Biochemist: The target is a response regulatory domain-containing protein from the Parcubacteria group: MYKVLFVDDHKPFLEMYSLKFSQSGFETAVCQDSSKVLELARQTRPDIIFLDLVMGKHDGIEVLKQLKSTLETKWIPVVMFSNIDNAADRDLCIKNGASHYLVKIRFTPTELAEYARKVLTLM

The starting binder is a nanobody, numbered sequentially along its chain: QVQLVESGGGLVQAGDSLRLSCAASGRTTPLFAMGWFRQAPGKERERVASIELVEGDTDYADSVKGRFTISRDNAKRTLYLQMNTLKPEDTAVYYCAAGSLGNFDYWGQGTQVTVSS

Modelled complex:
């Protein structure tokens, strides 16, 4: 059973995606507080993290950098999942170690679960 | 713990074509992207082409656009690089790489391509 961590400061979003992923056979963890992400990732050891770019005072880019600079978490794939759709933010996230950058409006919860399954089972 | 093994390199004449293959094996963390890189003697390694593995988006270096095509066969776990209209400046060791769009963590040992004029 694959484990997914969702990081987003929007509680209804976390609830919607967590429910759909659980129904789709994932073990899910959620994190609303960007300051807790590193510790939760260490504890839960997710197979993939979906990380929002804009979270209150702390940008998702800072969380991304922290995850990729920490030995225990740097190997966990981080996929940015953001409402922001522009090349500059995408390129910055990719440069800082994001595995991909996905735009929220292009995905239903079902489609994101299908994406996650494909990426976790490819190769 | 992904192993990447390139094949298909060799000596060819300018204008010829070659197809490189990269077989991936081993248990792996998720892979989001694969690519081909090359390094000529005395030069920095450069990206030649890359492909995102779920949606299939490709990206190419300007020097190879229109001549090289990256593709993959997920069932065979194989990445390809079709190299057409080869030029002497394409001479290099070609490396297969895998990982994410932001970081290629796994590398093959390389295959030599030599294009004589």
């Amino acid at each position: 059973m694959y484990k997914v961590l969702f990081v987003d400061d929007h509680k209804p979003f976390l609830e919607m995606y967590s429910l759909k992923f659980s129904q789709s056979g994932f073990e899910t963890a959620v994190c609303q507080d960007s300051s807790k992400v590193l510790e939760l990732a260490r504890q839960t050891r997710p197979d993939i993290i979906f990380l929002d770019l804009v979270m209150g005072k702390h940008d998702g880019i800072e969380v991304l950098k922290q995850l990729k600079s920490t030995l225990e978490t740097k190997w966990i794939p981080v996929v940015m999942f953001s409402n922001i759709d522009n090349a500059a933010d995408r390129d910055l996230c990719i440069k800082n170690g994001a595995s991909h950058y996905l735009v929220k409006i292009r995905f239903t919860p079902t489609e994101l679960a299908e994406y996650a399954r494909k990426v976790l089972t490819l190769m | 713990q992904v192993q990447l093994v390139e094949s298909g390199g060799g000596l060819v004449q300018a204008g010829d074509s070659l197809r490189l293959s990269c077989a991936a094996s081993g248990r792996t963390t998720p892979l989001f992207a694969m690519g081909w890189f090359r390094q000529a003697p005395g030069k920095e390694r450069e990206r030649v082409a890359s492909i995102e593995l779920v949606e299939g988006d490709t990206d190419y270096a300007d020097s190879v656009k229109g001549r090289f095509t990256i593709s993959r066969d997920n069932a065979k776990r194989t990445l390809y690089l079709q190299m057409n209209t080869l030029k002497p400046e394409d001479t290099a060791v070609y490396y297969c790489a895998a990982g994410s769009l932001g970081n290629f963590d796994y590398w093959g040992q390389g295959t030599q391509v030599t294009v004589s004029s």

Where do they meet?

Structural biologist: All structures and binding effects here are computed, not measured. The binder's CDR1 loop sets P30 and F32 on a largely hydrophobic patch around target P77, V79 and V119. CDR2 meets target H100 and the helix carrying Y115 and K118, while CDR3 lies by target I94, S99 and H100. The framework reaches target L122 and M123.

Biochemist: What does the first round's mutation, E52R in CDR2, do?

Structural biologist: It is expected to help, and gives us the working design. Glutamate rests against target H100, whereas arginine only grazes it. However, binder F32 now reaches H100 and binder S100 hydrogen-bonds to target S99, although binder L101 leaves target I94. The benefit may be indirect.

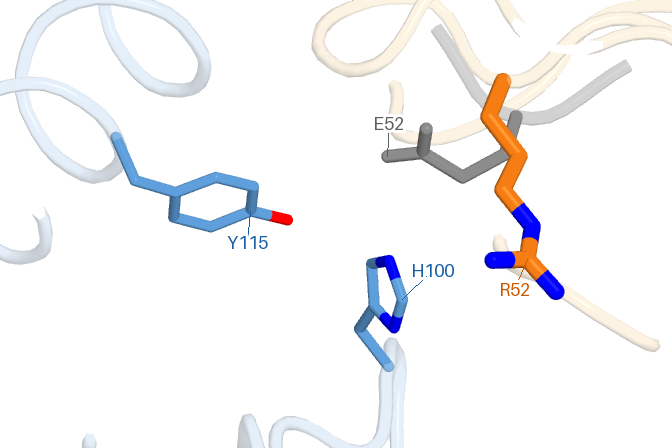
E52R near target H100 and Y115, with the old side chain gray, the new one orange and target residues blue. In every panel, a dashed line is a polar contact in that particular model; the discussion ignores those that don't recur across predictions.

Biochemist: And E55D, in the same loop?

Structural biologist: That is expected to hurt, so E55 stays. Glutamate lies against target H100 and hydrogen-bonds to it, but aspartate makes no lasting contact. It has the same charge and is one carbon shorter, which suggests that reach matters.

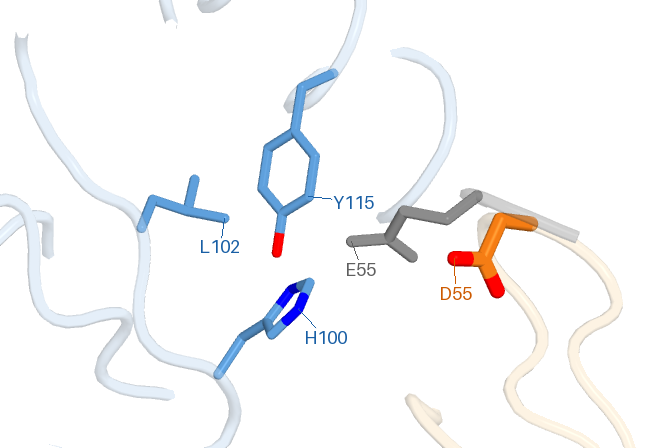
E55D beside target H100, L102 and Y115.

Biochemist: What about R27V in CDR1 with L101S in CDR3?

Structural biologist: Little change is expected, and neither is kept. Valine finds target M123, which arginine does not hold, and serine adds a hydrogen bond to the backbone of target S99. Binder S100 loses its own bond to S99, so gains and losses may cancel.

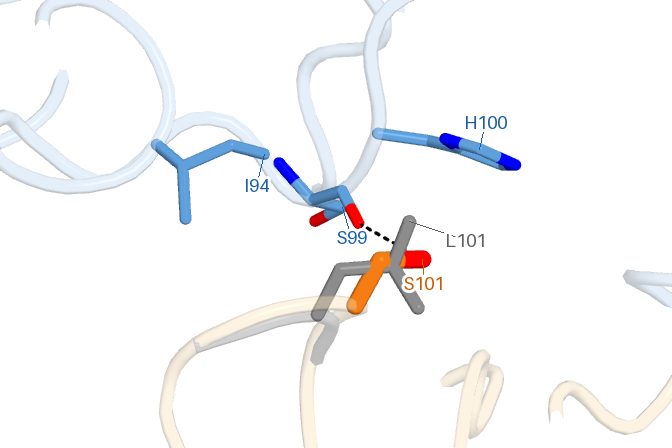
L101S with target I94, S99 and H100.

Biochemist: Suppose L31P in CDR1 comes with R52E.

Structural biologist: The pair is expected to hurt badly and is dropped. L31 only brushes target V119 and M123, and R52 target H100, yet the variant cannot be placed reliably. Proline might distort the loop, but its effect is inseparable from losing the arginine.

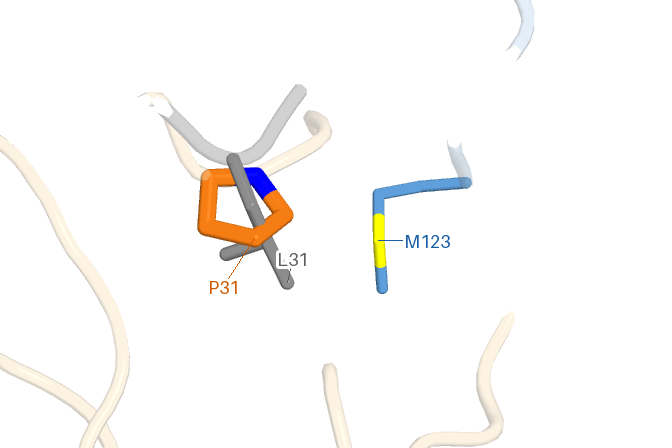
L31P next to target M123.

Biochemist: How does P30R in CDR1 fare alongside E55D?

Structural biologist: Much worse in the prediction, so both are discarded. P30 normally nestles against target P77, V119 and L120, and the variant has no dependable binding arrangement. A charged arginine plausibly suits that greasy patch poorly, though E55D is unfavorable by itself.

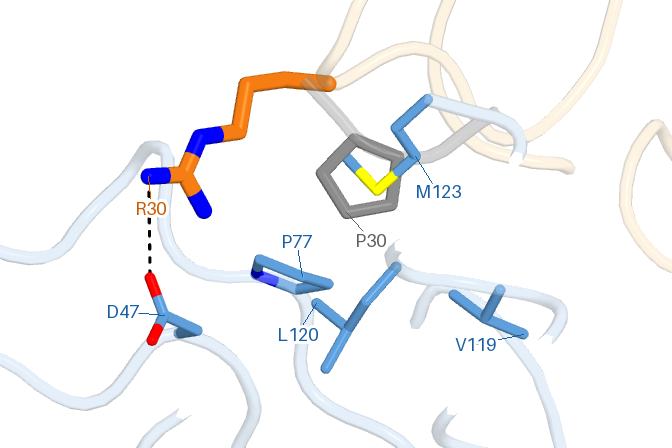
P30R among target D47, P77, V119, L120 and M123.

Biochemist: What happens with F32Y in CDR1?

Structural biologist: It is expected to hurt greatly, and F32 remains. Phenylalanine sits among target P77, V79, S99, H100 and V119, while with tyrosine the binder's placement becomes uncertain. I infer that the extra hydroxyl lacks room or a hydrogen-bonding partner in this pocket.

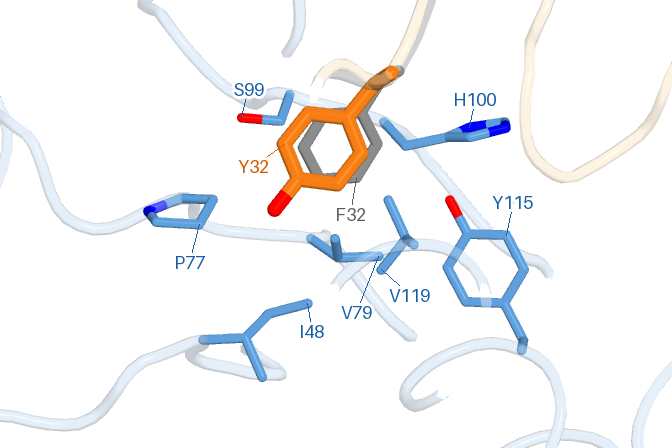
F32Y laid onto the earlier design's pose, amid target P77, V79, S99, H100 and V119.

Biochemist: And V54A in CDR2?

Structural biologist: This mutation is expected to hurt, so valine stays. It spans target Y115, K118 and V119, but alanine reaches only Y115. The two missing methyl groups probably leave that helix face less well covered.

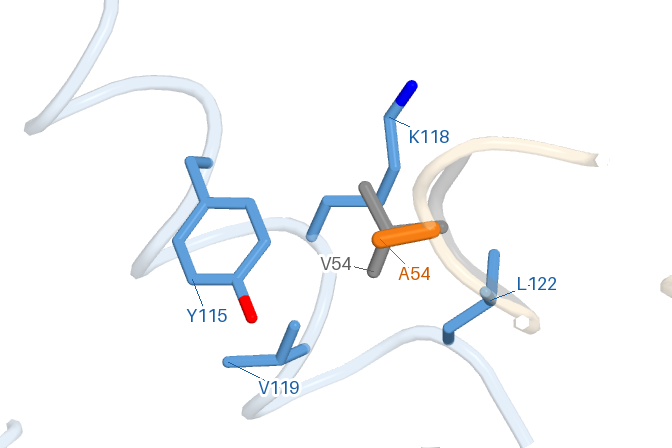
V54A against target Y115, K118, V119 and L122.

Biochemist: What of S100M in CDR3?

Structural biologist: A large loss is predicted, and serine is retained. Binder S100 touches target S99 and hydrogen-bonds to it, whereas methionine yields no trustworthy complex. Added bulk or the missing hydroxyl could be responsible.

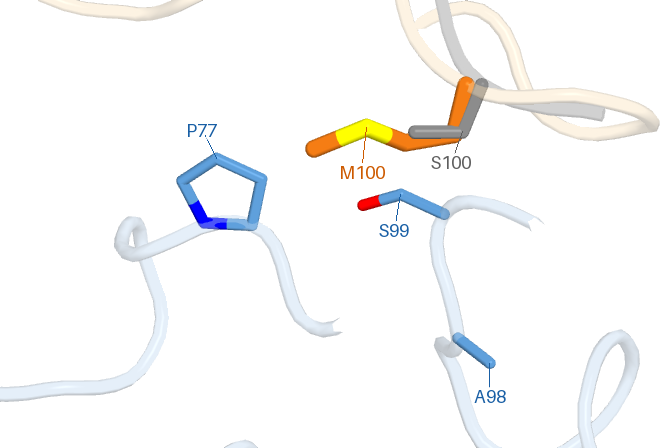
S100M near target P77, A98 and S99.

Biochemist: How about L53G in CDR2?

Structural biologist: It is expected to hurt severely and is set aside. Leucine only skims target L122 and M123, and glycine just L122. New contacts form around M123, but binder F32 loses target P77, V79 and H100. Glycine's flexibility may let the binder shift, unseating that ring.

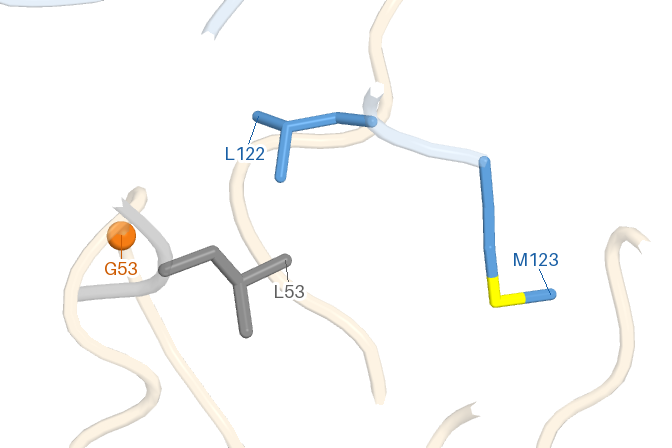
L53G beside target L122 and M123.

Biochemist: What does T28V in CDR1 do?

Structural biologist: It is expected to make no real difference, so T28 stays. These similarly shaped residues both just graze target M123, apparently too lightly for their polarity to matter.

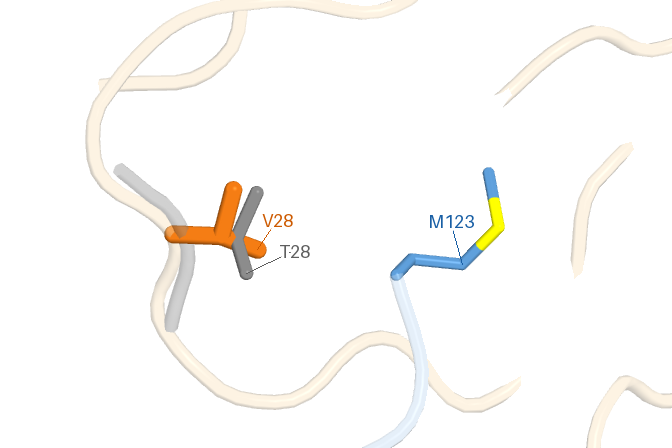
T28V near target M123.

Biochemist: And R27V together with D105Y in CDR3?

Structural biologist: They are expected to help, and both enter the working design. Neither old residue holds the target steadily, but valine settles on target M123 and tyrosine on target W75. The added hydrophobic contact may outweigh losses elsewhere, including binder S100's hydrogen bond. Neither mutation can take the credit alone.

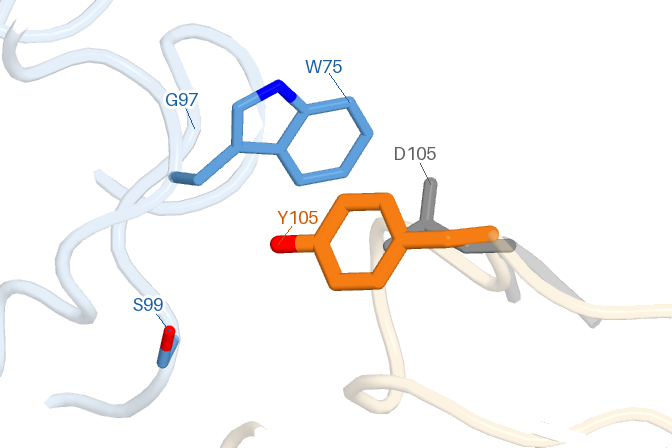
D105Y with target W75, G97 and S99.

Biochemist: From there, what about T28D with R52E?

Structural biologist: That is expected to hurt a great deal, and neither is adopted. Position 28 has no stable contact before or after. In the current working design, R52 hydrogen-bonds to target H100, while glutamate merely leans on it. Binder P30, L31 and L53 each lose a hydrophobic contact too.

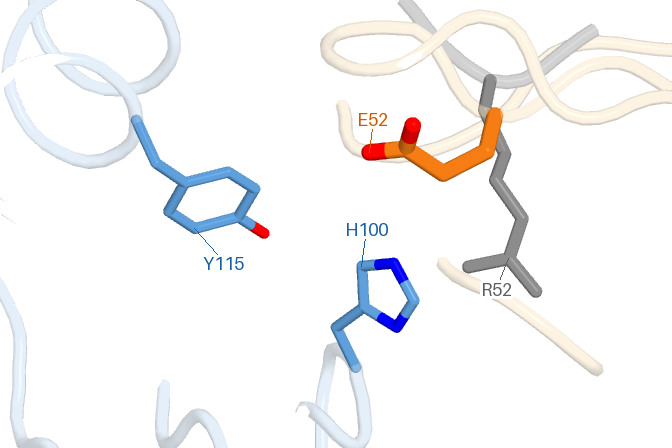
R52E near target H100 and Y115.

Biochemist: And R52E alone?

Structural biologist: It too is expected to hurt greatly, so R52 stays. Its hydrogen bond to target H100 again gives way to simple contact, and binder E55 also loses its bond to H100. A second negative charge near E55 may disturb this polar cluster.

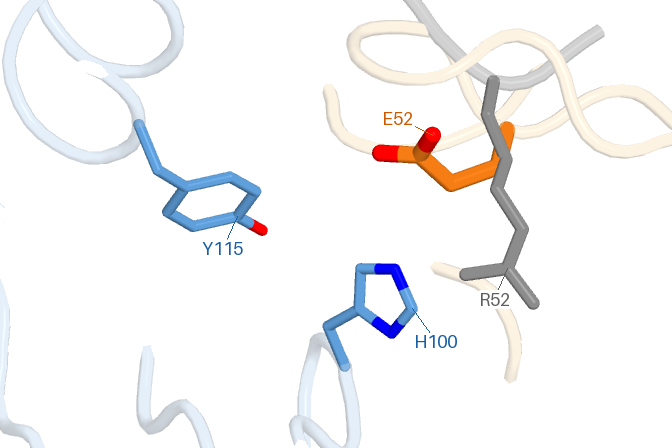
R52E with target H100 and Y115.

Biochemist: What if R52E is paired with L101S?

Structural biologist: A heavy loss is again predicted, and the pair is rejected. L101 has no steady contact in this working design, whereas serine hydrogen-bonds to target H100 and, backbone to backbone, to target S99. Those gains apparently cannot offset replacing R52, whose bond to H100 disappears.

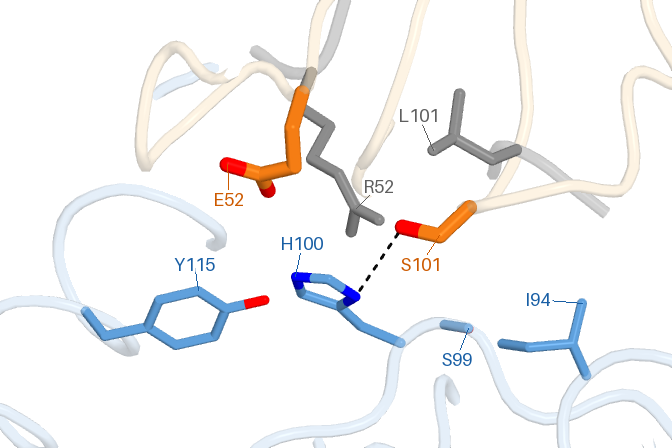
L101S and R52E among target I94, S99, H100 and Y115.

Biochemist: Then L101S by itself?

Structural biologist: It is expected to hurt, so leucine remains. Serine gains hydrogen bonds to the backbone of target S99 and contact with target H100, but binder L53 leaves target L122 and binder Y105 leaves target W75. The new polar contacts may come at the cost of packing elsewhere.

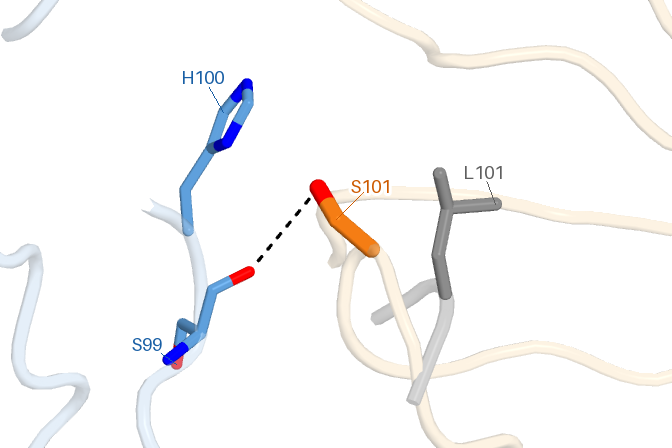
L101S beside target S99 and H100.

Biochemist: How does a round with Y105T and Y106D in CDR3 go?

Structural biologist: The pair is expected to help and joins the working design. Threonine gives up tyrosine's contact with target W75, and position 106 holds the target in neither form. Binder N74 regains target L122, but the contacts do not really explain the improvement.

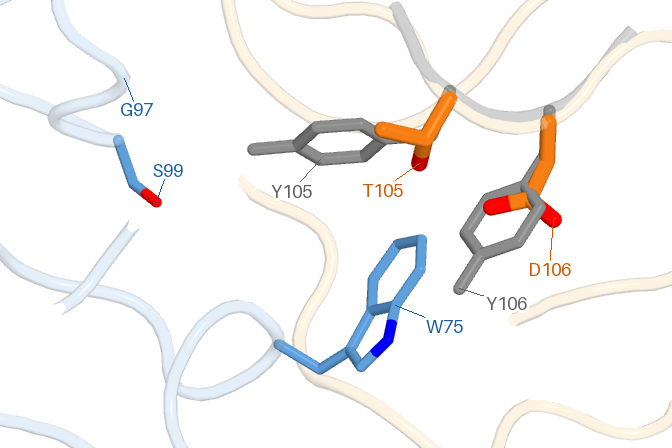
Y105T and Y106D near target W75, G97 and S99.

Biochemist: And V27A with T105V?

Structural biologist: Together they are expected to hurt badly, and are not kept. Alanine loses V27's hold on target M123, while V105, replacing a disengaged threonine, only brushes target W75. Binder V54 also loses target V119, and binder N74 target L122. Shrinking residue 27 is a plausible cause, but is not isolated.

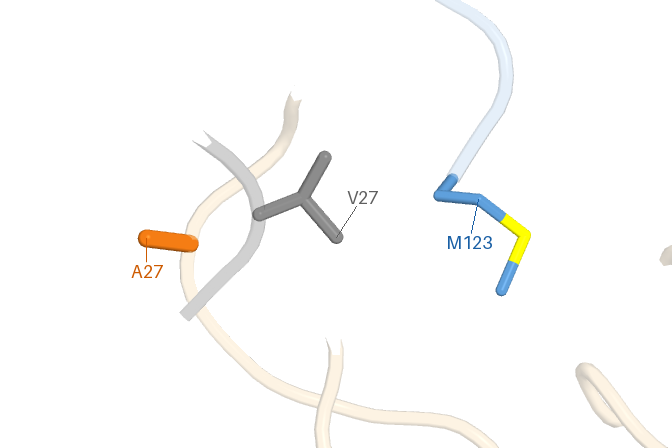
V27A next to target M123.

Biochemist: What about F32N in CDR1 with L101G in CDR3?

Structural biologist: This combination is expected to hurt severely, so the working design is unchanged. F32 sits against target P77, V79, S99, H100 and V119, and L101 just skims target I94, but the variant has no reliable placement. A smaller, polar asparagine probably fills the hydrophobic pocket poorly, though glycine may also loosen CDR3, and the two effects cannot be separated.

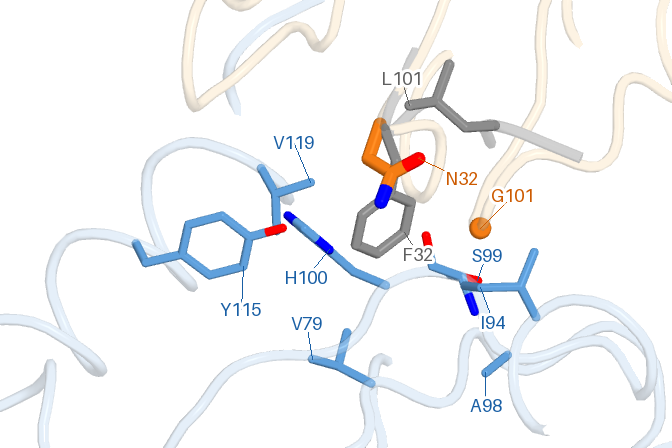
F32N and L101G laid onto the earlier design's pose, among target V79, I94, S99, H100 and V119.

Biochemist: Which design comes out best overall?

Structural biologist: The one carrying R27V, E52R, D105T and Y106D, which is predicted to be far better than the start and has a confidently modelled interface: QVQLVESGGGLVQAGDSLRLSCAASGVTTPLFAMGWFRQAPGKERERVASIRLVEGDTDYADSVKGRFTISRDNAKRTLYLQMNTLKPEDTAVYYCAAGSLGNFTDWGQGTQVTVSS

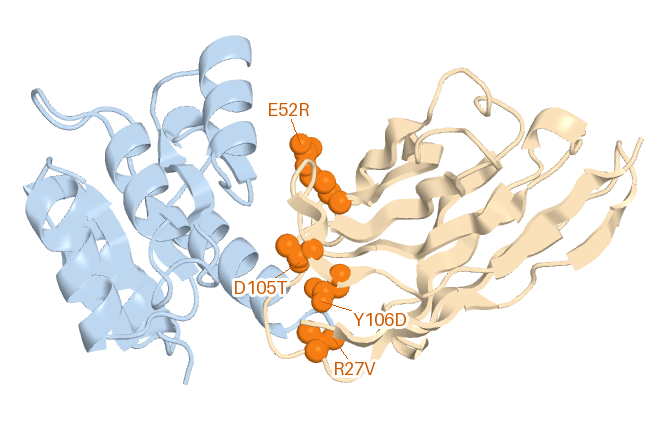
The whole final complex, with the target pale blue, the binder pale orange and side chains that differ from the start as orange spheres.

Biochemist: So what does this target want from a binder?

Structural biologist: The predictions favor a hydrophobic center with a polar edge. At the center, binder F32 fills the pocket around target P77, V79 and V119, with binder P30 alongside and V54 covering the target's Y115 helix. Binder L53 and V27 supply nonpolar side chains near target M123, although the evidence for V27 comes only from paired mutations.

At the edge, they favor arginine at binder position 52 and the reach of glutamate at 55, both facing target H100, plus a small serine at binder position 100 against target S99. Binder T105 and D106 are favored as a pair without steady contacts, so covering target W75 appears dispensable.

They argue against tyrosine at binder position 32, glutamate at 52, methionine at 100 and shortening the side chains at 53, 54 or 55. They also caution against choosing a residue for its hydrogen bonds alone, since serine at 101 adds them without improving any design that carries it.